# Shaping a nanobody against a winged helix-turn-helix protein

The starting design is a 123-residue nanobody with no reliably predicted way of sitting on its target, a winged helix-turn-helix domain-containing protein from Desulfosarcina. Every verdict on binding here comes from a computed assessment of the interface, and the structures too are predicted, not measured.

Target, possibly one domain of the protein: MQSEPDKKIALKQLRQERRQSIKKATAAMKAQRKTIKAIEASLSNGAATVPEIAVRAGIPTDEALWFIATMKKYGQVVEEGKDGGYYRYTSIHAEAEDKKTGDRP

Starting nanobody: QVQLVESGGGLVQAGGSLRLSCAASGSISDTIFAGWYRQAPGKERELVAAIIDGDEIFYADSVKGRFTISRDNAKNTVYLQMNSLKPEDTAVYYCNFLLIDSRFGPGLIIPYWGKGTPVTVSS

The predicted pose of the binder on its target:
Amino acid sequence: MQSEPDKKIALKQLRQERRQSIKKATAAMKAQRKTIKAIEASLSNGAATVPEIAVRAGIPTDEALWFIATMKKYGQVVEEGKDGGYYRYTSIHAEAEDKKTGDRP
Amino acid sequence: QVQLVESGGGLVQAGGSLRLSCAASGSISDTIFAGWYRQAPGKERELVAAIIDGDEIFYADSVKGRFTISRDNAKNTVYLQMNSLKPEDTAVYYCNFLLIDSRFGPGLIIPYWGKGTPVTVSS
């Protein structure tokens, strides 16, 4: 058994820290989802290279690289051909605007 | 937490070569991006080279044909071989690894940066 107020105070402080950590992670996820949507919008009219995506989405090129690498890993973008040493990327959403059942893979 | 340690920088004469290393001290099994950036005094940081998802390689136009990026997955280390060095390559070189916190799908992107290793190319 734990003694009284000291254990309760420590547990309350741990719960407070956990809430703040969750809030920070949630805010970061929301910001990153906005960036992903901007990248998807930049690809709605055709495939593009990372520097082109960065200009269209209004983000630094290094961030565009980070997001494209992540989106490629999770199947949200694919390479569409090579131009010398550069890949062009297209969005999986480009062929199916918003009519997605969500129940079918 | 991941710590990145760069090494291999220094002073070299123009036309010389250096090999930079960036070793991760923690697990990076989920690394999907590894790259090198550089920043000269009074200038903005610029991307020099990157490996994306293990097989796509990017080089800045200013270093193509002179620099080669590579990765040793067993050692969690990324290398930058710099040949035919020029005075304009003088900068602090930073490595950058991108990890994904998959507790937050599709994943929260977490970049890690090294402290930098200075490179000086004298004419």

Residues are numbered sequentially along each chain, not by an antibody scheme. Every swap is made in the best nanobody so far, called the template.

## Design 1

What does p.Ile100Val, a small trim in CDR3, do?

Prediction: The modelled interaction is about unchanged, so the template stays. Valine keeps the branched, nonpolar character with one carbon fewer, and neither version docks convincingly.

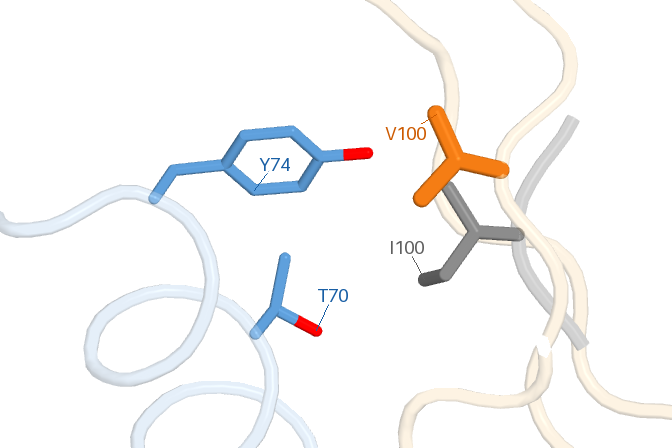
Swap p.Ile100Val, with the old side chain gray, the new one orange and target Thr70 and Tyr74 blue. Dashes in these pictures mark polar contacts in a single prediction; some don't hold up in repeat predictions, and the text doesn't count them.

## Design 2

How does p.Phe104Val in CDR3 fare?

Prediction: Predicted affinity holds about level. Losing the aromatic ring leaves the nanobody's placement uncertain, and the swap is dropped.

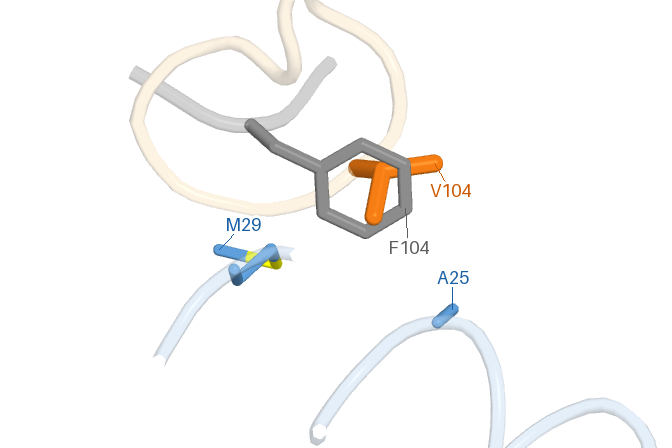
Swap p.Phe104Val with target Ala25 and Met29.

## Design 3

What if CDR3 takes both p.Gly105Glu and p.Gly107Met?

Prediction: There is little change in predicted affinity, and neither swap is kept. Replacing glycines usually restricts a loop, but no definite binding position emerges.

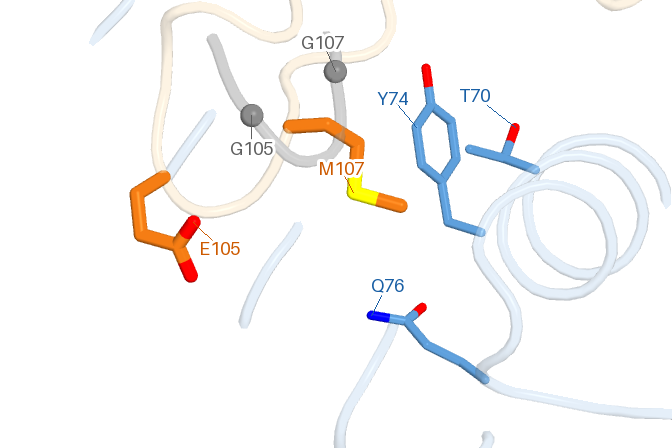
Swaps p.Gly105Glu and p.Gly107Met with target Thr70, Tyr74 and Gln76.

## Design 4

What follows from p.Asp55Glu in CDR2 with p.Leu98Phe in CDR3?

Prediction: The modelled interaction gets weaker, so both are discarded. Each side chain grows, making crowding a possibility, but no dependable contacts show which swap matters.

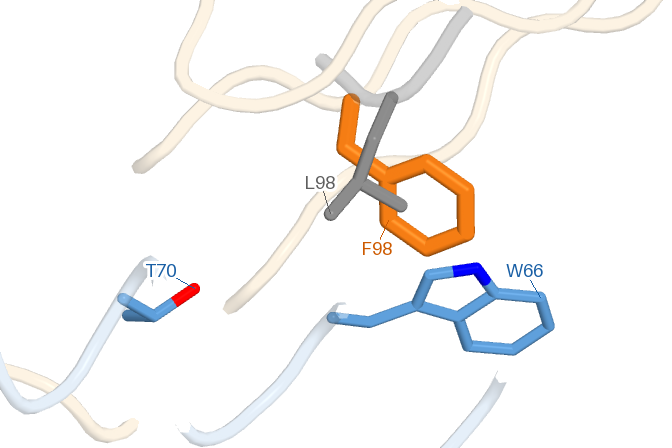
Swap p.Leu98Phe with target Trp66 and Thr70.

## Design 5

How do p.Phe33Asn in CDR1 and p.Ile109Ser in CDR3 fare together?

Prediction: Predicted affinity falls, and the template stands. Two hydrophobic side chains become smaller and polar, perhaps leaving less surface to bury, though placement is still uncertain.

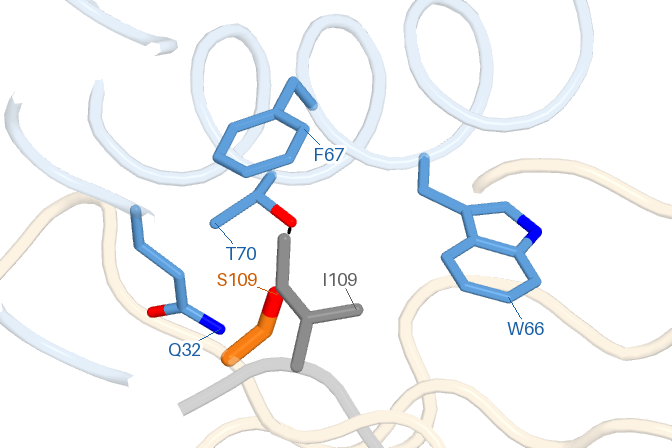
Swap p.Ile109Ser with target Gln32, Trp66, Phe67 and Thr70.

## Design 6

What does p.Phe33Asp do alone?

Prediction: The modelled interaction weakens, and phenylalanine stays. Even without trustworthy contacts, this single swap suggests that this CDR1 position prefers a hydrophobic ring to a short acid.

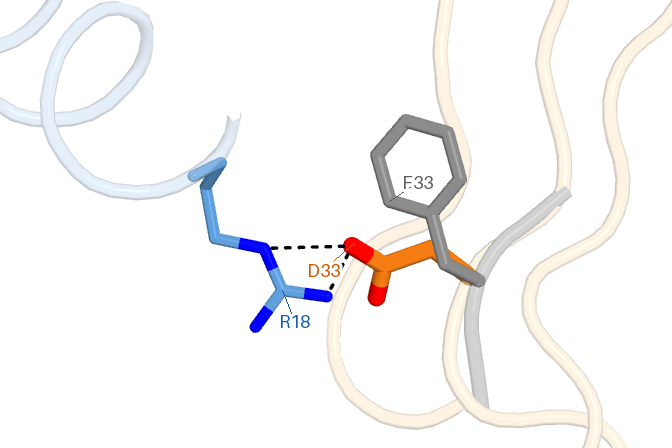
Swap p.Phe33Asp with target Arg18, the old binder overlaid on the new pose.

## Design 7

What comes of p.Pro106Tyr in CDR3?

Prediction: Predicted affinity hardly moves. Trading rigid proline for a large aromatic does not settle the docking, and the swap is set aside.

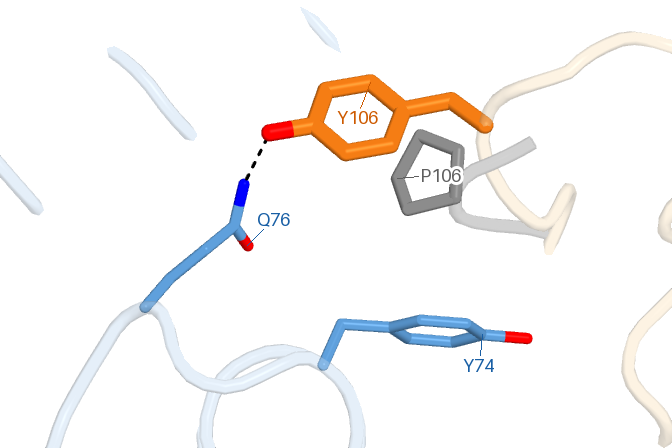
Swap p.Pro106Tyr with target Tyr74 and Gln76.

## Design 8

What if CDR3 carries p.Phe104Leu?

Prediction: The modelled interaction stays much the same, as does the template. Like valine earlier, leucine suggests that this ring matters little while placement is unresolved.

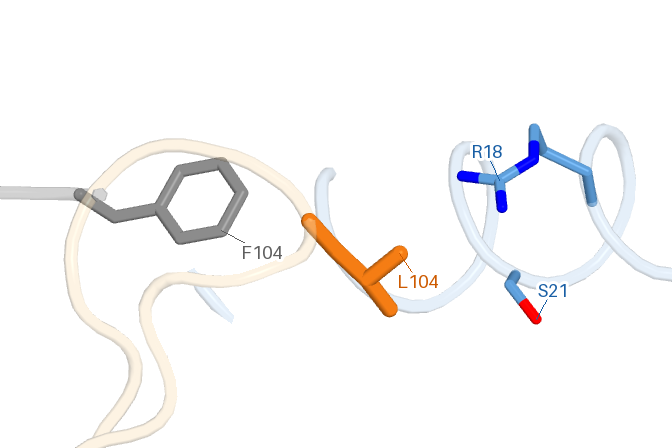
Swap p.Phe104Leu with target Arg18 and Ser21, the old binder overlaid on the new pose.

## Design 9

What happens with p.Phe33Ile in CDR1 and p.Glu56Asp in CDR2?

Prediction: Predicted affinity is roughly steady, and neither is adopted. Docking remains unclear, but both swaps conserve chemistry, hinting that position 33 tolerates another hydrophobic residue.

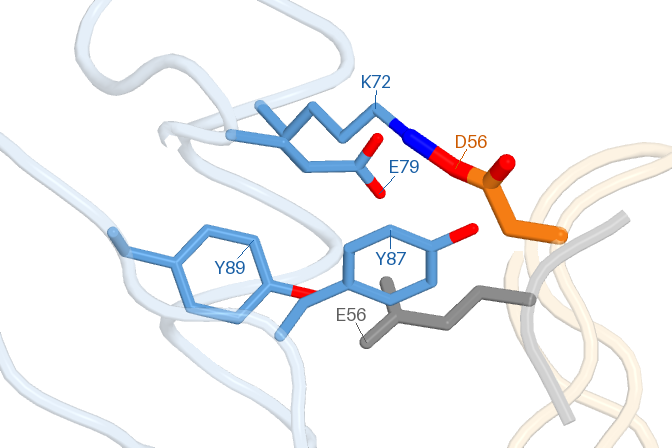
Swap p.Glu56Asp with target Lys72, Glu79, Tyr87 and Tyr89.

## Design 10

How does CDR1 respond to p.Ile32Leu plus p.Phe33Arg?

Prediction: Predicted affinity falls, so both are dropped. No reliable contacts explain this. It fits a dislike of polar residues at position 33, although the leucine may contribute.

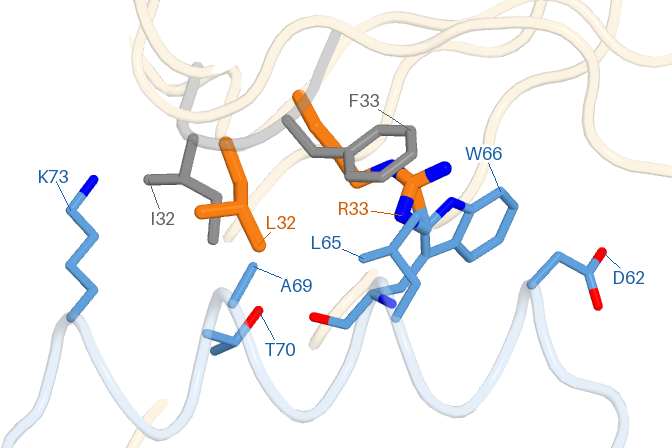
Swaps p.Ile32Leu and p.Phe33Arg with target Leu65, Trp66, Ala69 and Lys73.

## Design 11

What is the effect of p.Ser102Tyr in CDR3?

Prediction: The modelled interaction shows no real shift. Tyrosine adds bulk while keeping a hydroxyl, but the nanobody finds no clear seat, and serine stays.

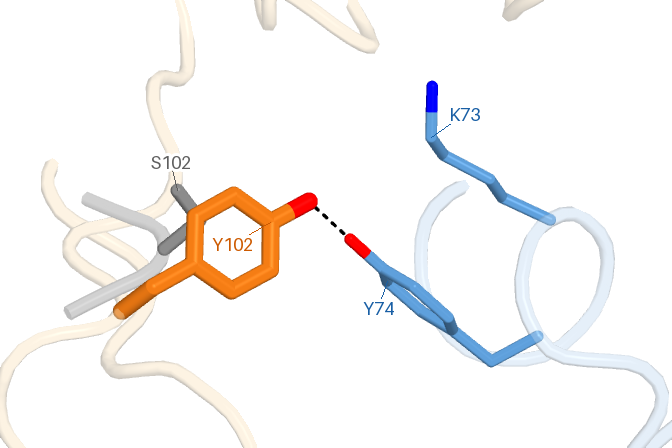
Swap p.Ser102Tyr with target Lys73 and Tyr74.

## Design 12

What do p.Pro106Thr and p.Ile109Arg do together in CDR3?

Prediction: They leave predicted affinity about where it is and are not retained. The more polar, more positive loop still lacks a defined position.

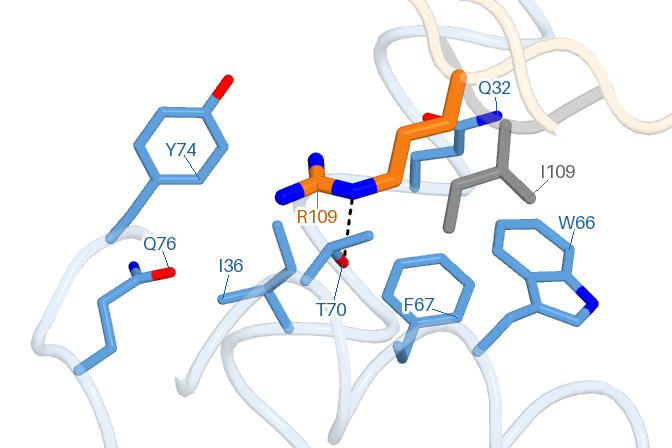
Swap p.Ile109Arg with target Gln32, Trp66, Phe67 and Thr70.

## Design 13

How does p.Ile109Val in CDR3 fare?

Prediction: The modelled interaction is essentially unaltered. Shortening this hydrophobic side chain leaves docking in doubt, and the starting nanobody remains the template.

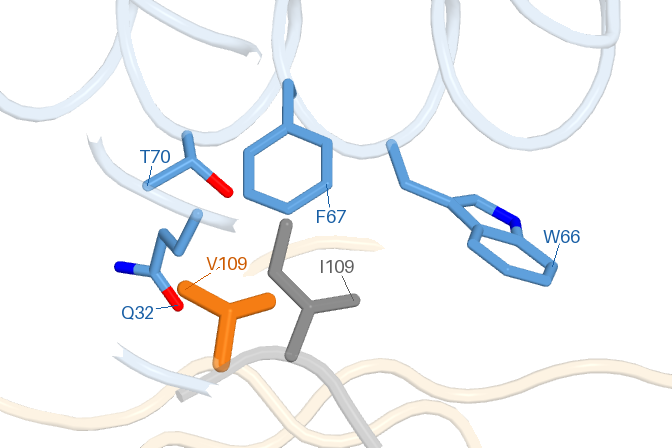
Swap p.Ile109Val with target Gln32, Trp66, Phe67 and Thr70.

## Design 14

What comes of p.Pro106Phe with p.Ile109Gln in CDR3?

Prediction: Predicted affinity rises, and both swaps enter the template. The nanobody now has a credible pose, with its Phe106 resting against target Gln76. Its Gln109 lies against target Gln32 and Phe67, making a backbone hydrogen bond to Gln32 and another hydrogen bond to target Thr70.

Glutamine can pack while offering an amide that isoleucine lacks, which plausibly suits this partly polar patch. Neither swap is tested alone, so the credit belongs to the pair.

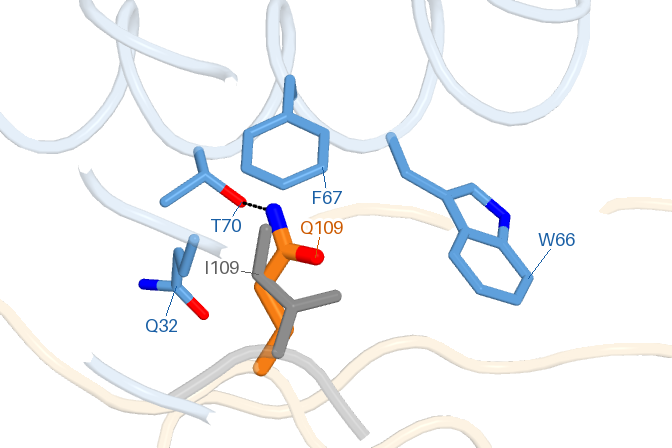
Swap p.Ile109Gln with target Gln32, Trp66, Phe67 and Thr70.

## Design 15

What does p.Asn96Ser, at the base of CDR3, do?

Prediction: The modelled interaction gets much stronger, making this the template. Asn96 touches and hydrogen bonds to target Trp66, whereas the smaller serine has no lasting target contact.

Other contacts shift. Binder Glu56 gives up a salt bridge to target Lys72 but escapes the like charge of Glu79, hydrogen bonds to the target's Tyr87 backbone and meets its Tyr89. Meanwhile, binder Asp55 approaches that same Glu79, and binder Ile32 leaves target Lys73. The smaller residue may let the nanobody seat itself better, though these mixed changes do not fully explain so large a gain.

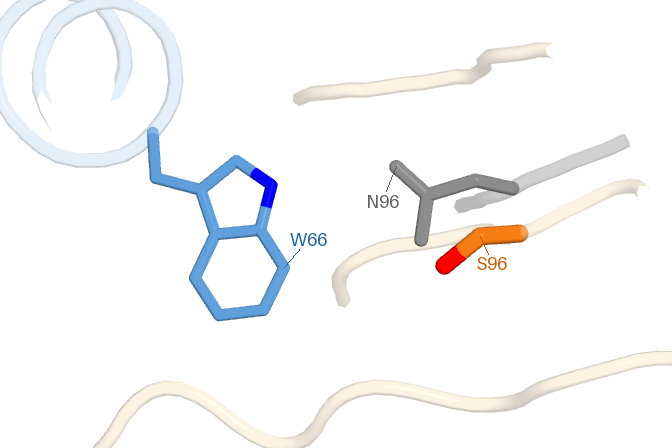
Swap p.Asn96Ser with target Trp66.

## Design 16

What happens with p.Gly107Pro in CDR3?

Prediction: Predicted affinity rises, and proline joins the template. It preserves glycine's backbone hydrogen bond to target Gln32 and adds packing against target Thr70 and Tyr74. Next door, binder Phe106 moves from target Tyr74 and Gln76 to the helical residues Met29, Gln32 and Arg33.

Proline probably supplies nonpolar surface while fixing a useful bend. Methionine here makes no evident difference in design 3, but that involves a second swap and an earlier template.

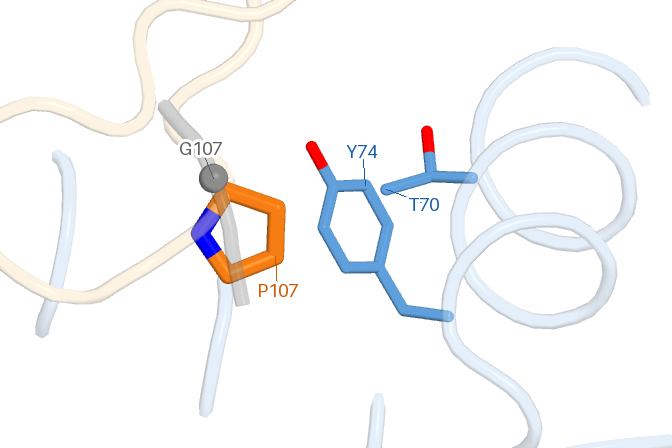
Swap p.Gly107Pro with target Thr70 and Tyr74.

## Design 17

What follows from p.Ile32Val in CDR1 with p.Pro111His in CDR3?

Prediction: The modelled interaction gets stronger, and both are kept. Where binder Ile32 touches target Ala69 and Thr70, the shorter valine touches Ala69 and Lys73. Binder His111, like the proline it replaces, lies against target Trp66. Valine may fit the helix better, or histidine's flat ring may suit tryptophan, but the two effects cannot be separated.

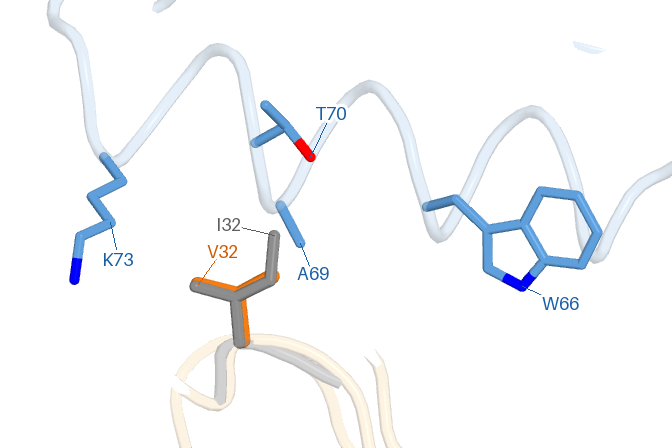
Swap p.Ile32Val with target Trp66, Ala69, Thr70 and Lys73.

## What this target wants

Design 17 is the best overall, with a confidently modelled interface and predicted affinity far above the start. It carries p.Ile32Val, p.Asn96Ser, p.Pro106Phe, p.Gly107Pro, p.Ile109Gln and p.Pro111His.

Final nanobody: QVQLVESGGGLVQAGGSLRLSCAASGSISDTVFAGWYRQAPGKERELVAAIIDGDEIFYADSVKGRFTISRDNAKNTVYLQMNSLKPEDTAVYYCSFLLIDSRFGFPLQIHYWGKGTPVTVSS

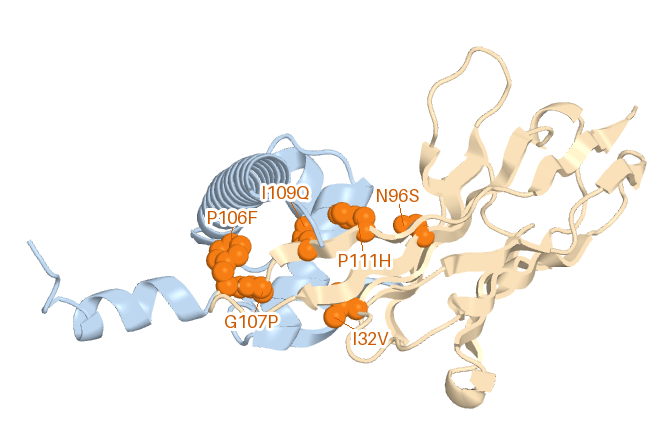
The final complex, with the target pale blue, the binder pale orange and side chains that differ from the start as orange spheres.

The predictions favor hydrophobic cover over the target's helices. Binder Phe33, Leu98 and His111 gather around target Trp66, while binder Val32, Ile52 and Phe58 cover the patch around target Leu65 and Ala69. In CDR3, they favor a small residue at 96, proline at 107, and an aromatic at 106 paired with hydrogen-bonding glutamine at 109.

Polar contacts complete the modelled interface. Binder Asp30 and Asp53 form salt bridges with target Lys73 and Lys72, respectively. The binder's framework Tyr37 hydrogen bonds to target Asp62 and Trp66, and its Glu56 to target Tyr87 and Tyr89. None of these is tested in isolation.

The predictions argue against aspartate at binder position 33. Less certainly, since the swaps come in pairs, they also disfavor other polar residues there and the joint enlargement of positions 55 and 98.